# Recognizing a Leuconostoc peptidase C39 domain with a helical minibinder

A site that mixes exposed hydrocarbon, loop backbone and charged side chains poses a problem of matching. A binder must cover the nonpolar groups while supplying partners for any polar groups it shields from water. Here the site belongs to a peptidase C39 domain-containing protein from Leuconostoc, and the binder is a 74-residue helical miniprotein. All structures and outcomes come from computation, with no assay behind them.

Target sequence: MRQQTFQYIAQADEMGCGVAALAMVISYHGACPPLATLRQMTATGPDGTTAYQLLTAAKTLHFDTVALQANQTLFTQPDLPLPMIAHMRQLTGDYHYVVIYGRTAHTLDIADPDPSVGQIRLGITAFARLWTGVALLFTPTSETAR

Starting binder: MTEEEVEELFKIARELLAELREAGIPRSIIRVMNRALEIFLFEDVENEELSYEELVRMIKEIVEEILEKYEREQ

Modelled complex:
Amino acid sequence: MRQQTFQYIAQADEMGCGVAALAMVISYHGACPPLATLRQMTATGPDGTTAYQLLTAAKTLHFDTVALQANQTLFTQPDLPLPMIAHMRQLTGDYHYVVIYGRTAHTLDIADPDPSVGQIRLGITAFARLWTGVALLFTPTSETAR
Amino acid sequence: MTEEEVEELFKIARELLAELREAGIPRSIIRVMNRALEIFLFEDVENEELSYEELVRMIKEIVEEILEKYEREQ
Repeated sequence: MRQQTFQYIAQADEMGCGVAALAMVISYHGACPPLATLRQMTATGPDGTTAYQLLTAAKTLHFDTVALQANQTLFTQPDLPLPMIAHMRQLTGDYHYVVIYGRTAHTLDIADPDPSVGQIRLGITAFARLWTGVALLFTPTSETAR
Repeated sequence: MTEEEVEELFKIARELLAELREAGIPRSIIRVMNRALEIFLFEDVENEELSYEELVRMIKEIVEEILEKYEREQ
């Protein structure tokens, strides 16, 4: 069995946060297409990437996906599949995607595709103040070997 | 500090950045301000020795310092 370790992947540009976040999730579970290919698969455009586009690309890469609207009690769930993607609203009002790849009882390990932020640890309450409540969850399908 | 006061601090920060964005401050500078305010709010909102009024003033000071640096470099 291969050891699974989380690898940080930075966005290529300001509009590529969703693509990079998805790449981090996919790479955790196995082989990931090149970032440029993944950008094409998500149909990322001048306004970034929608959650629907991310989930659709993940499904073609043999993931079961769940999109849900939650509050911070999500992070008390013992079987929360990580890494996951969280949809954020920055102080600027711009939307952004980050990856949650680890946690403790009180903190989250966050990989922000923006390389000026990178990997940080935040308290769950602090995280929740910028979180839209949208969580994107990913699990490989039993048919991923195909 | 109350949850309502924390929410108001985040709102003040958002409105200030929105105002500067509307005034034509470049996106690159707005992003620097956004990051500085995120660090401040995540680190200093839990500091029980700072009053709500002090935190509001510090939000404005952070933005003003970054803006002054940008204007000097024009």

The binder's first two helices face the target's loop residues L91 and T92, a nonpolar patch formed by L122, A126 and L130, and charges that include E14, D94, D114 and R129. Each trial mutates the binder and is compared with the working design, the best so far. Its mutations are discarded unless they improve on that design.

## Trial 1: V6->W and F10->W

In binder helix 1, V6 rests against target R129, and F10 against target L91, R129 and L130. With tryptophan at both positions, the design is predicted to bind far worse. The new rings keep the same partners, while binder L17 loses target T92. Their added bulk may disturb the seating of the helix.

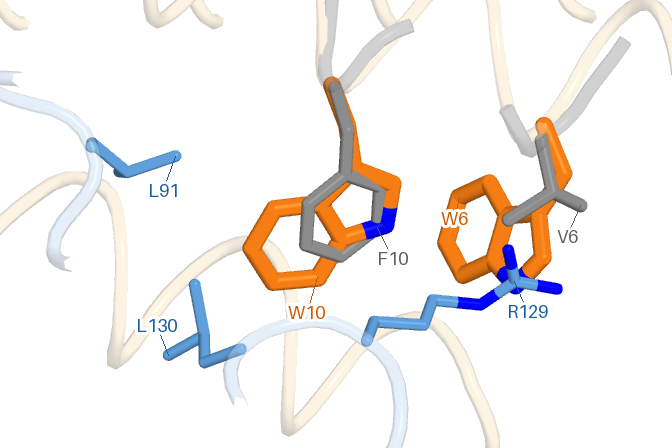
F10->W and V6->W beside target L91, R129 and L130, with old side chains gray, new ones orange and target residues blue. These views use one predicted model apiece and draw its polar contacts as dashes; the discussion ignores those that don't recur across predictions.

## Trial 2: R14->Q, L41->F and F42->Y

Binder R14 hydrogen-bonds to the backbone of target Q90 and, like binder L41, touches target L91. Binder F42 covers the target's nonpolar patch. Predicted affinity is much lower after these mutations. Q14 and F41 still reach L91, but the Q90 bond is gone, and Y42 trades target A126 and L130 for I120. The larger rings may push helix 2 out of place.

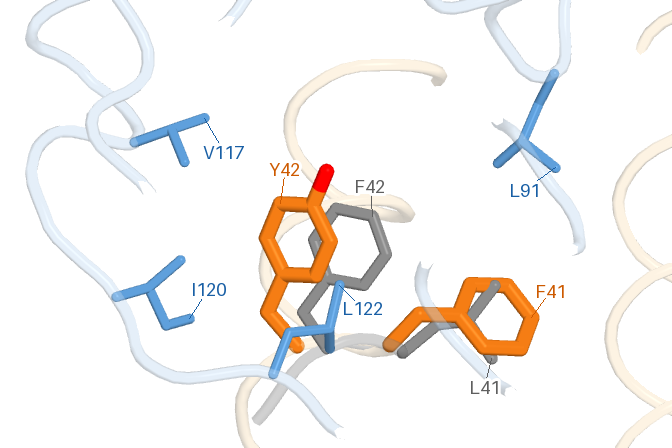
F42->Y and L41->F near target L91, V117, I120 and L122, with the old binder laid onto the new pose.

## Trial 3: E7->D, F10->Q and R21->M

Binder E7 only grazes target R129, F10 lies on the target's two leucines and R129, and R21 binds target D94 and the T92 backbone. The variant ranks far worse. D7 gains a salt bridge to R129, but Q10 makes only glancing contact and M21 merely leans on T92. The new ion pair apparently cannot repay the lost packing and polar bonds.

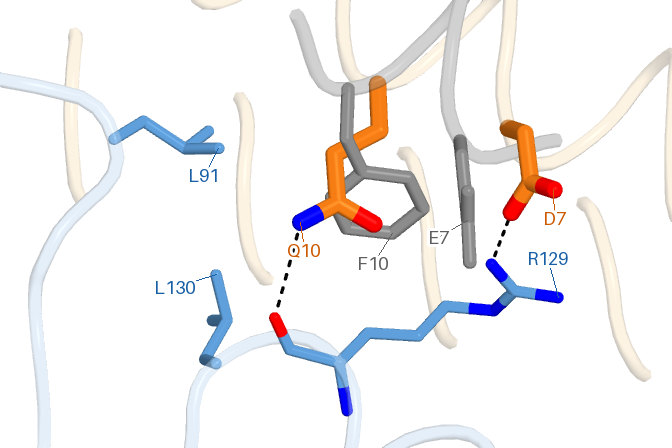
F10->Q and E7->D with target L91, R129 and L130.

## Trial 4: F10->Y, R14->N and L17->F

All three binder residues belong to helix 1 and touch target L91, with L17 also reaching T92. The mutations are predicted to weaken binding sharply. Y10 leaves target L130 for R89 and Q90 and bonds to the R129 backbone. N14 bonds to the target loop's backbone, and F17 keeps the leucine's partners. Binder E3 and R21 lose their salt bridges, suggesting a shift that costs more than the new bonds return.

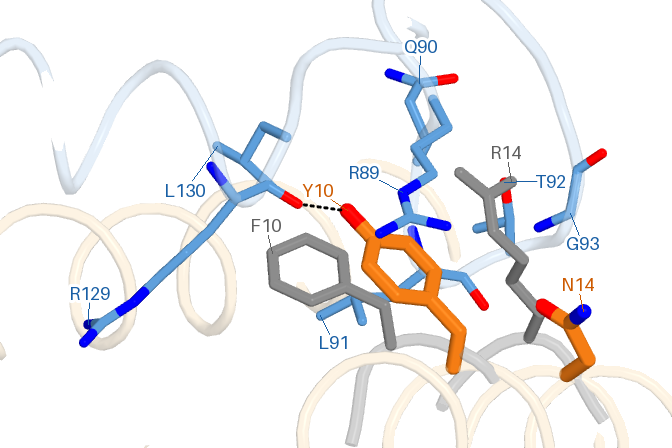
F10->Y and R14->N among target R89, Q90, L91, G93 and R129, with the old binder laid onto the new pose.

## Trial 5: N34->L and L41->R

In binder helix 2, N34 hydrogen-bonds to the backbone of target L91 and T92, and L41 touches L91. This pair ranks far worse, and no reliable bound structure emerges. A leucine side chain cannot make those hydrogen bonds, and arginine brings charge to a nonpolar contact, so either could be responsible.

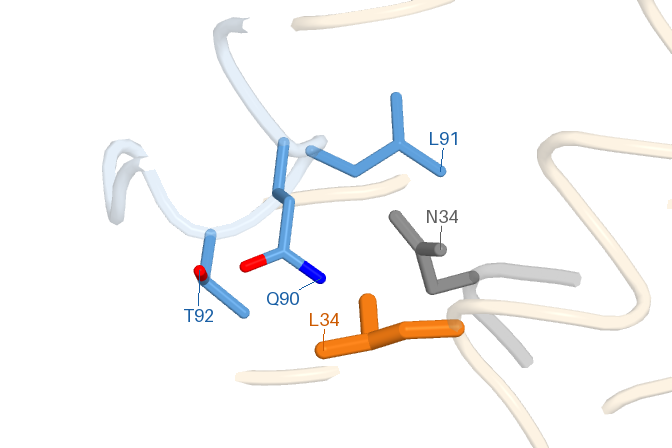
N34->L beside target Q90, L91 and T92.

## Trial 6: L17->P, R31->H and N34->H

Binder L17 and N34 meet target L91 and T92, while R31 forms salt bridges with target E14 and D114. Predicted affinity is far lower, and the binder's placement is uncertain. Proline probably disrupts helix 1, and histidine reproduces neither arginine's dependable charge nor asparagine's compact shape.

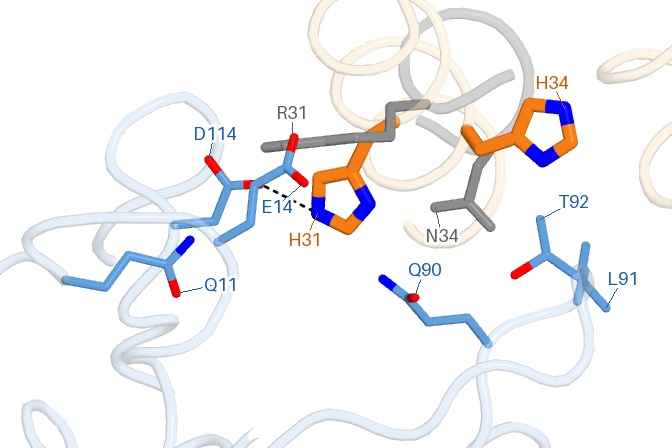
N34->H and R31->H near target E14, Q90, L91, T92 and D114.

## Trial 7: F10->Y, R14->Q and E38->W

Binder F10, R14 and E38 all contact target L91, and F10 and E38 also touch L130. The design is predicted to bind worse, though the drop is less steep than in the preceding trials. Q14 stays on L91, but Y10 and W38 leave it. W38 lies on target I120, L122 and L130, while binder F42 loses L130, so the tryptophan may compete for a patch already covered.

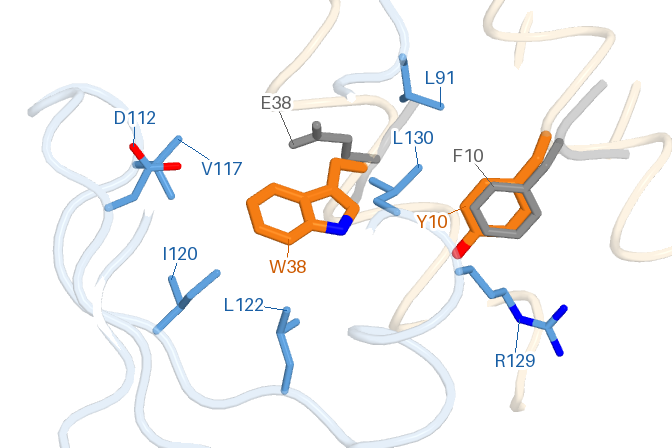
E38->W and F10->Y with target L91, I120, L122, R129 and L130.

## Trial 8: A13->R and F42->N

Binder A13 sits against target L91, and F42 against target L122, A126 and L130. These mutations are predicted to diminish binding greatly, leaving no trustworthy model of the complex. Both put polar groups against hydrocarbon, which plausibly costs hydration with little gained in return.

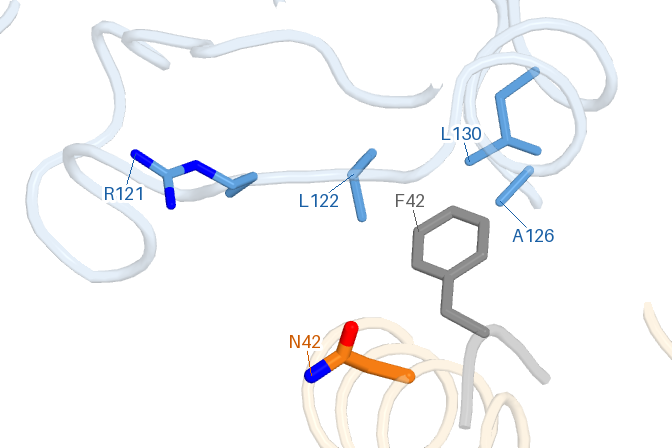
F42->N near target L122, A126 and L130, with the variant laid onto the earlier design's pose.

## Trial 9: R14->N, R27->K and L37->V

Binder R14 contacts target Q90 and L91, R27 bridges target E14 and D94, and L37 just brushes L91. The variant ranks far worse and finds no well-defined position on the target. Every replacement is shorter, so lost reach is a possible cause, but there are no reliable contacts to test that idea.

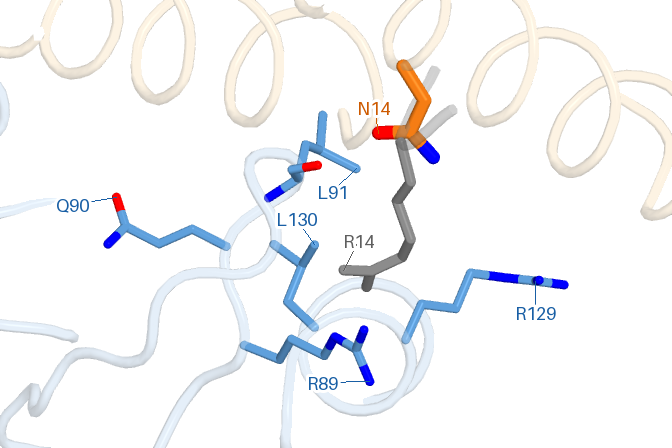
R14->N near target R89, Q90 and L91.

## Trial 10: F10->Q and F42->L

The two binder phenylalanines share target L130, with F10 extending to L91 and R129, and F42 to L122 and A126. Predicted affinity is much lower without them, and the bound arrangement is unresolved. Glutamine gives up nonpolar character that leucine retains, making F10->Q the likelier culprit, although the trial cannot separate the two.

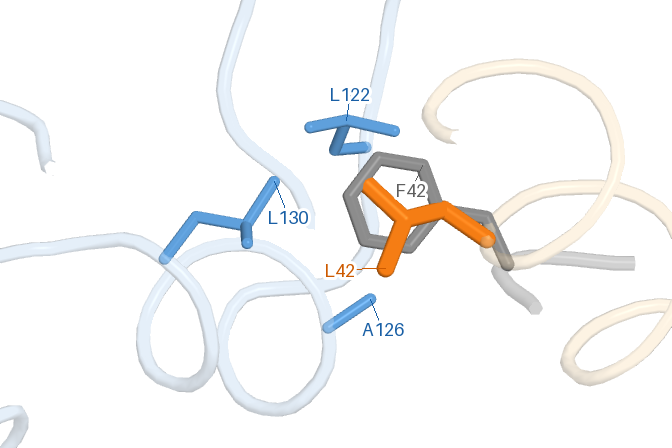
F42->L beside target L122, A126 and L130.

## Trial 11: N34->D and E43->Q

Binder N34 bonds to the backbone of target L91 and T92, whereas E43 has no lasting contact with the target. The pair is predicted to strengthen binding, and both mutations enter the working design.

D34 keeps the backbone bonds, and Q43 still has no steady partner. Binder E38 gains a bond to the L91 backbone, R35 pairs with target D112, and R14 no longer sits close to the like charge of target R89. Binder L17 and R21 lose contacts with T92. Aspartate has asparagine's size but is a stronger hydrogen-bond acceptor, which may suit the loop's backbone NH groups. A contribution from Q43 cannot be excluded.

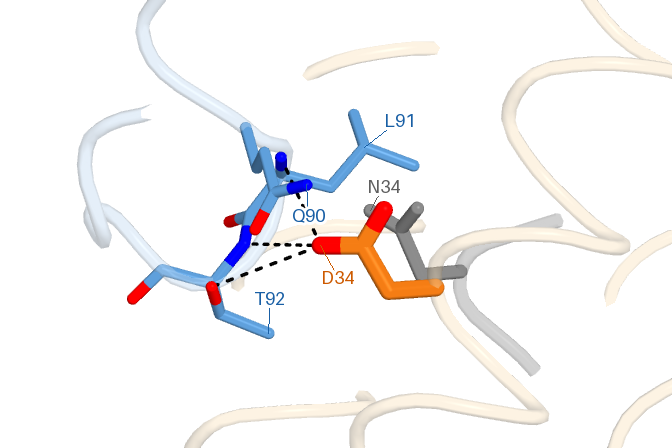
N34->D beside target Q90, L91 and T92.

## Trial 12: F10->W, A13->I and R31->A

In the updated working design, binder F10 touches target R129 and L130, A13 touches L91, and R31 pairs with target E14. This variant is predicted to bind far worse and has no dependable docked structure. Crowding along helix 1 and removal of the salt bridge are both plausible causes.

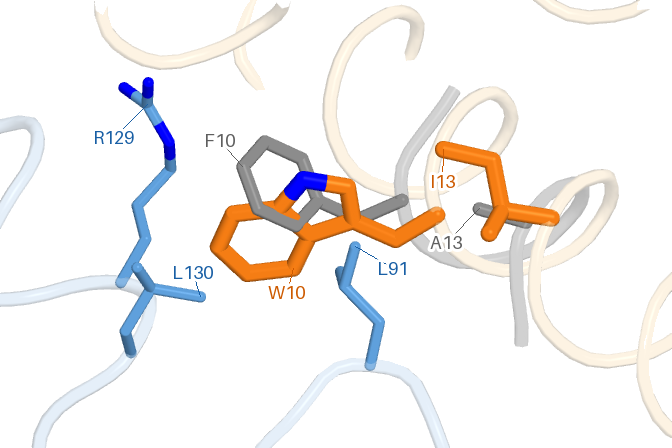
F10->W and A13->I near target L91, R129 and L130.

## Trial 13: E3->Q, D34->E and L37->V

Binder E3 pairs with target R129, D34 bonds to the L91 and T92 backbone, and L37 now rests on L91. The mutations are predicted to weaken binding substantially. Q3 keeps only a hydrogen bond to R129, E34 retains the backbone bonds and adds target contacts, and V37 stays on L91, although binder L41 loses it. These modest differences do not clearly explain so large a drop.

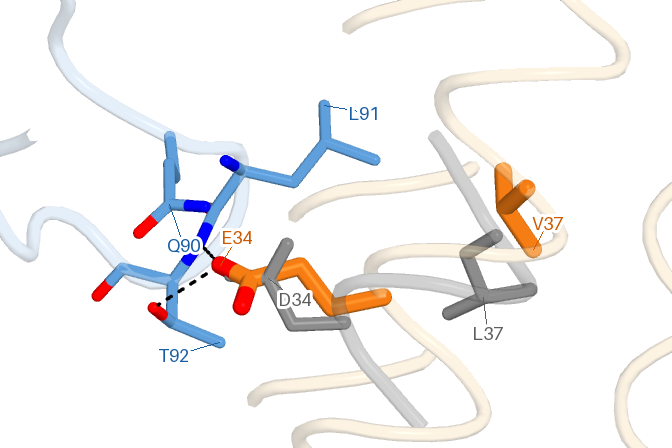
D34->E and L37->V with target Q90, L91 and T92.

## Trial 14: F10->Q, R14->F and R35->T

Binder F10 lies on target R129 and L130, and R14 on L91. Binder R35 crosses target V117 and pairs with D112 and D114. The design ranks far worse, with no credible binding geometry. Threonine cannot replace those salt bridges, and a polar residue at position 10 probably adds to the loss.

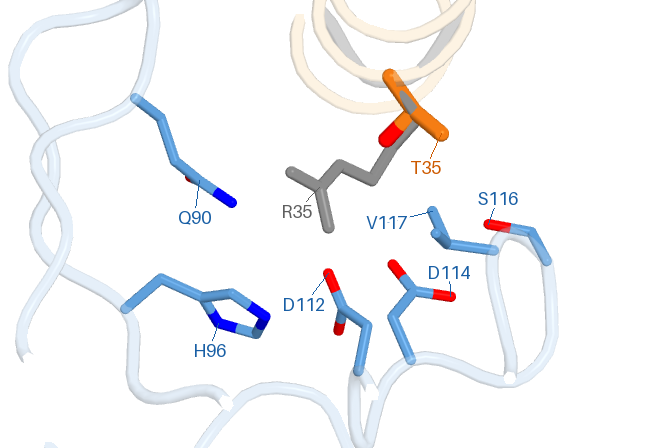
R35->T near target D112, D114 and V117, with the variant laid onto the earlier design's pose.

## Trial 15: R14->A and L41->V

Binder R14 and L41 reach target L91 from different helices. Shortening both makes predicted affinity far lower and leaves the docking uncertain. The smaller side chains may no longer enclose the target leucine.

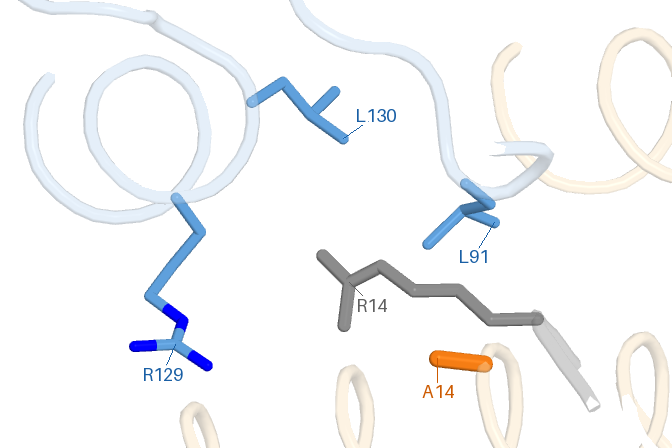
R14->A near target L91, R129 and L130.

## Trial 16: R31->K, F42->L and K60->Y

Binder R31 pairs with target E14, F42 covers the nonpolar patch, and K60, in helix 3, makes no persistent target contact. Together the mutations are predicted to boost binding, and all three are kept.

K31 preserves the salt bridge and adds a hydrogen bond to target Q90. L42 still covers L122, A126 and L130, Y60 has no steady partner, and binder A13 loses L91. The new bond may help, but no single mutation can be credited. Leucine is evidently tolerated at position 42 in this setting, which adds to the suspicion that F10->Q drove the loss in trial 10.

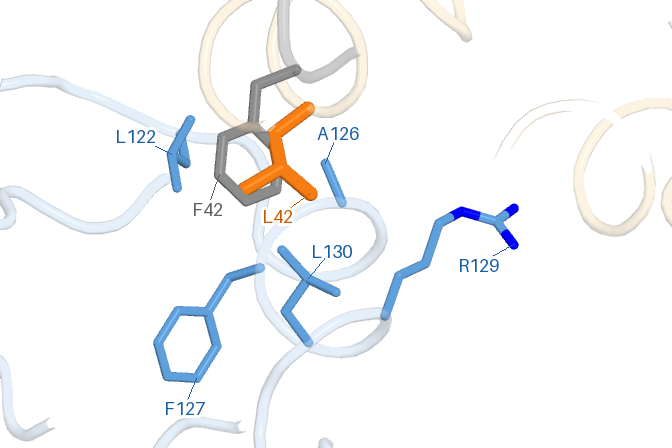
F42->L beside target L122, A126, F127, R129 and L130.

## What the target asks of a binder

The best design carries R31->K, N34->D, F42->L, E43->Q and K60->Y. It is predicted to bind far better than the starting design, and its interface is modelled with confidence.

Final binder: MTEEEVEELFKIARELLAELREAGIPRSIIKVMDRALEIFLLQDVENEELSYEELVRMIYEIVEEILEKYEREQ

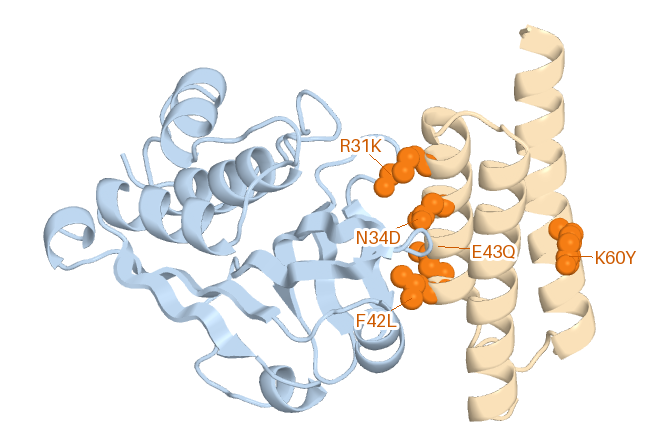
The whole final complex, with the target pale blue, the binder pale orange and side chains that differ from the start as orange spheres.

The predictions favor enclosing target L91 with binder F10, L17, L37 and the hydrocarbon portions of R14 and E38. They also favor a compact acceptor, aspartate, at binder position 34, facing the backbone of target L91 and T92. At position 42, leucine or phenylalanine suits the patch of target L122, A126 and L130.

Around this center, the favored designs match charges. Binder E3 meets target R129, R27 meets target E14 and D94, lysine or arginine at 31 meets target E14, and R35 meets target D114.

The predictions discourage replacing binder F10, R14 or L41, putting bulky or polar groups at position 13, enlarging position 34, and removing the positive charges of helix 2. Because mutations always came in combination, these cautions are inferences from patterns. Overall, the favored changes at the interface are conservative ones that preserve existing partners and refine the polar fit.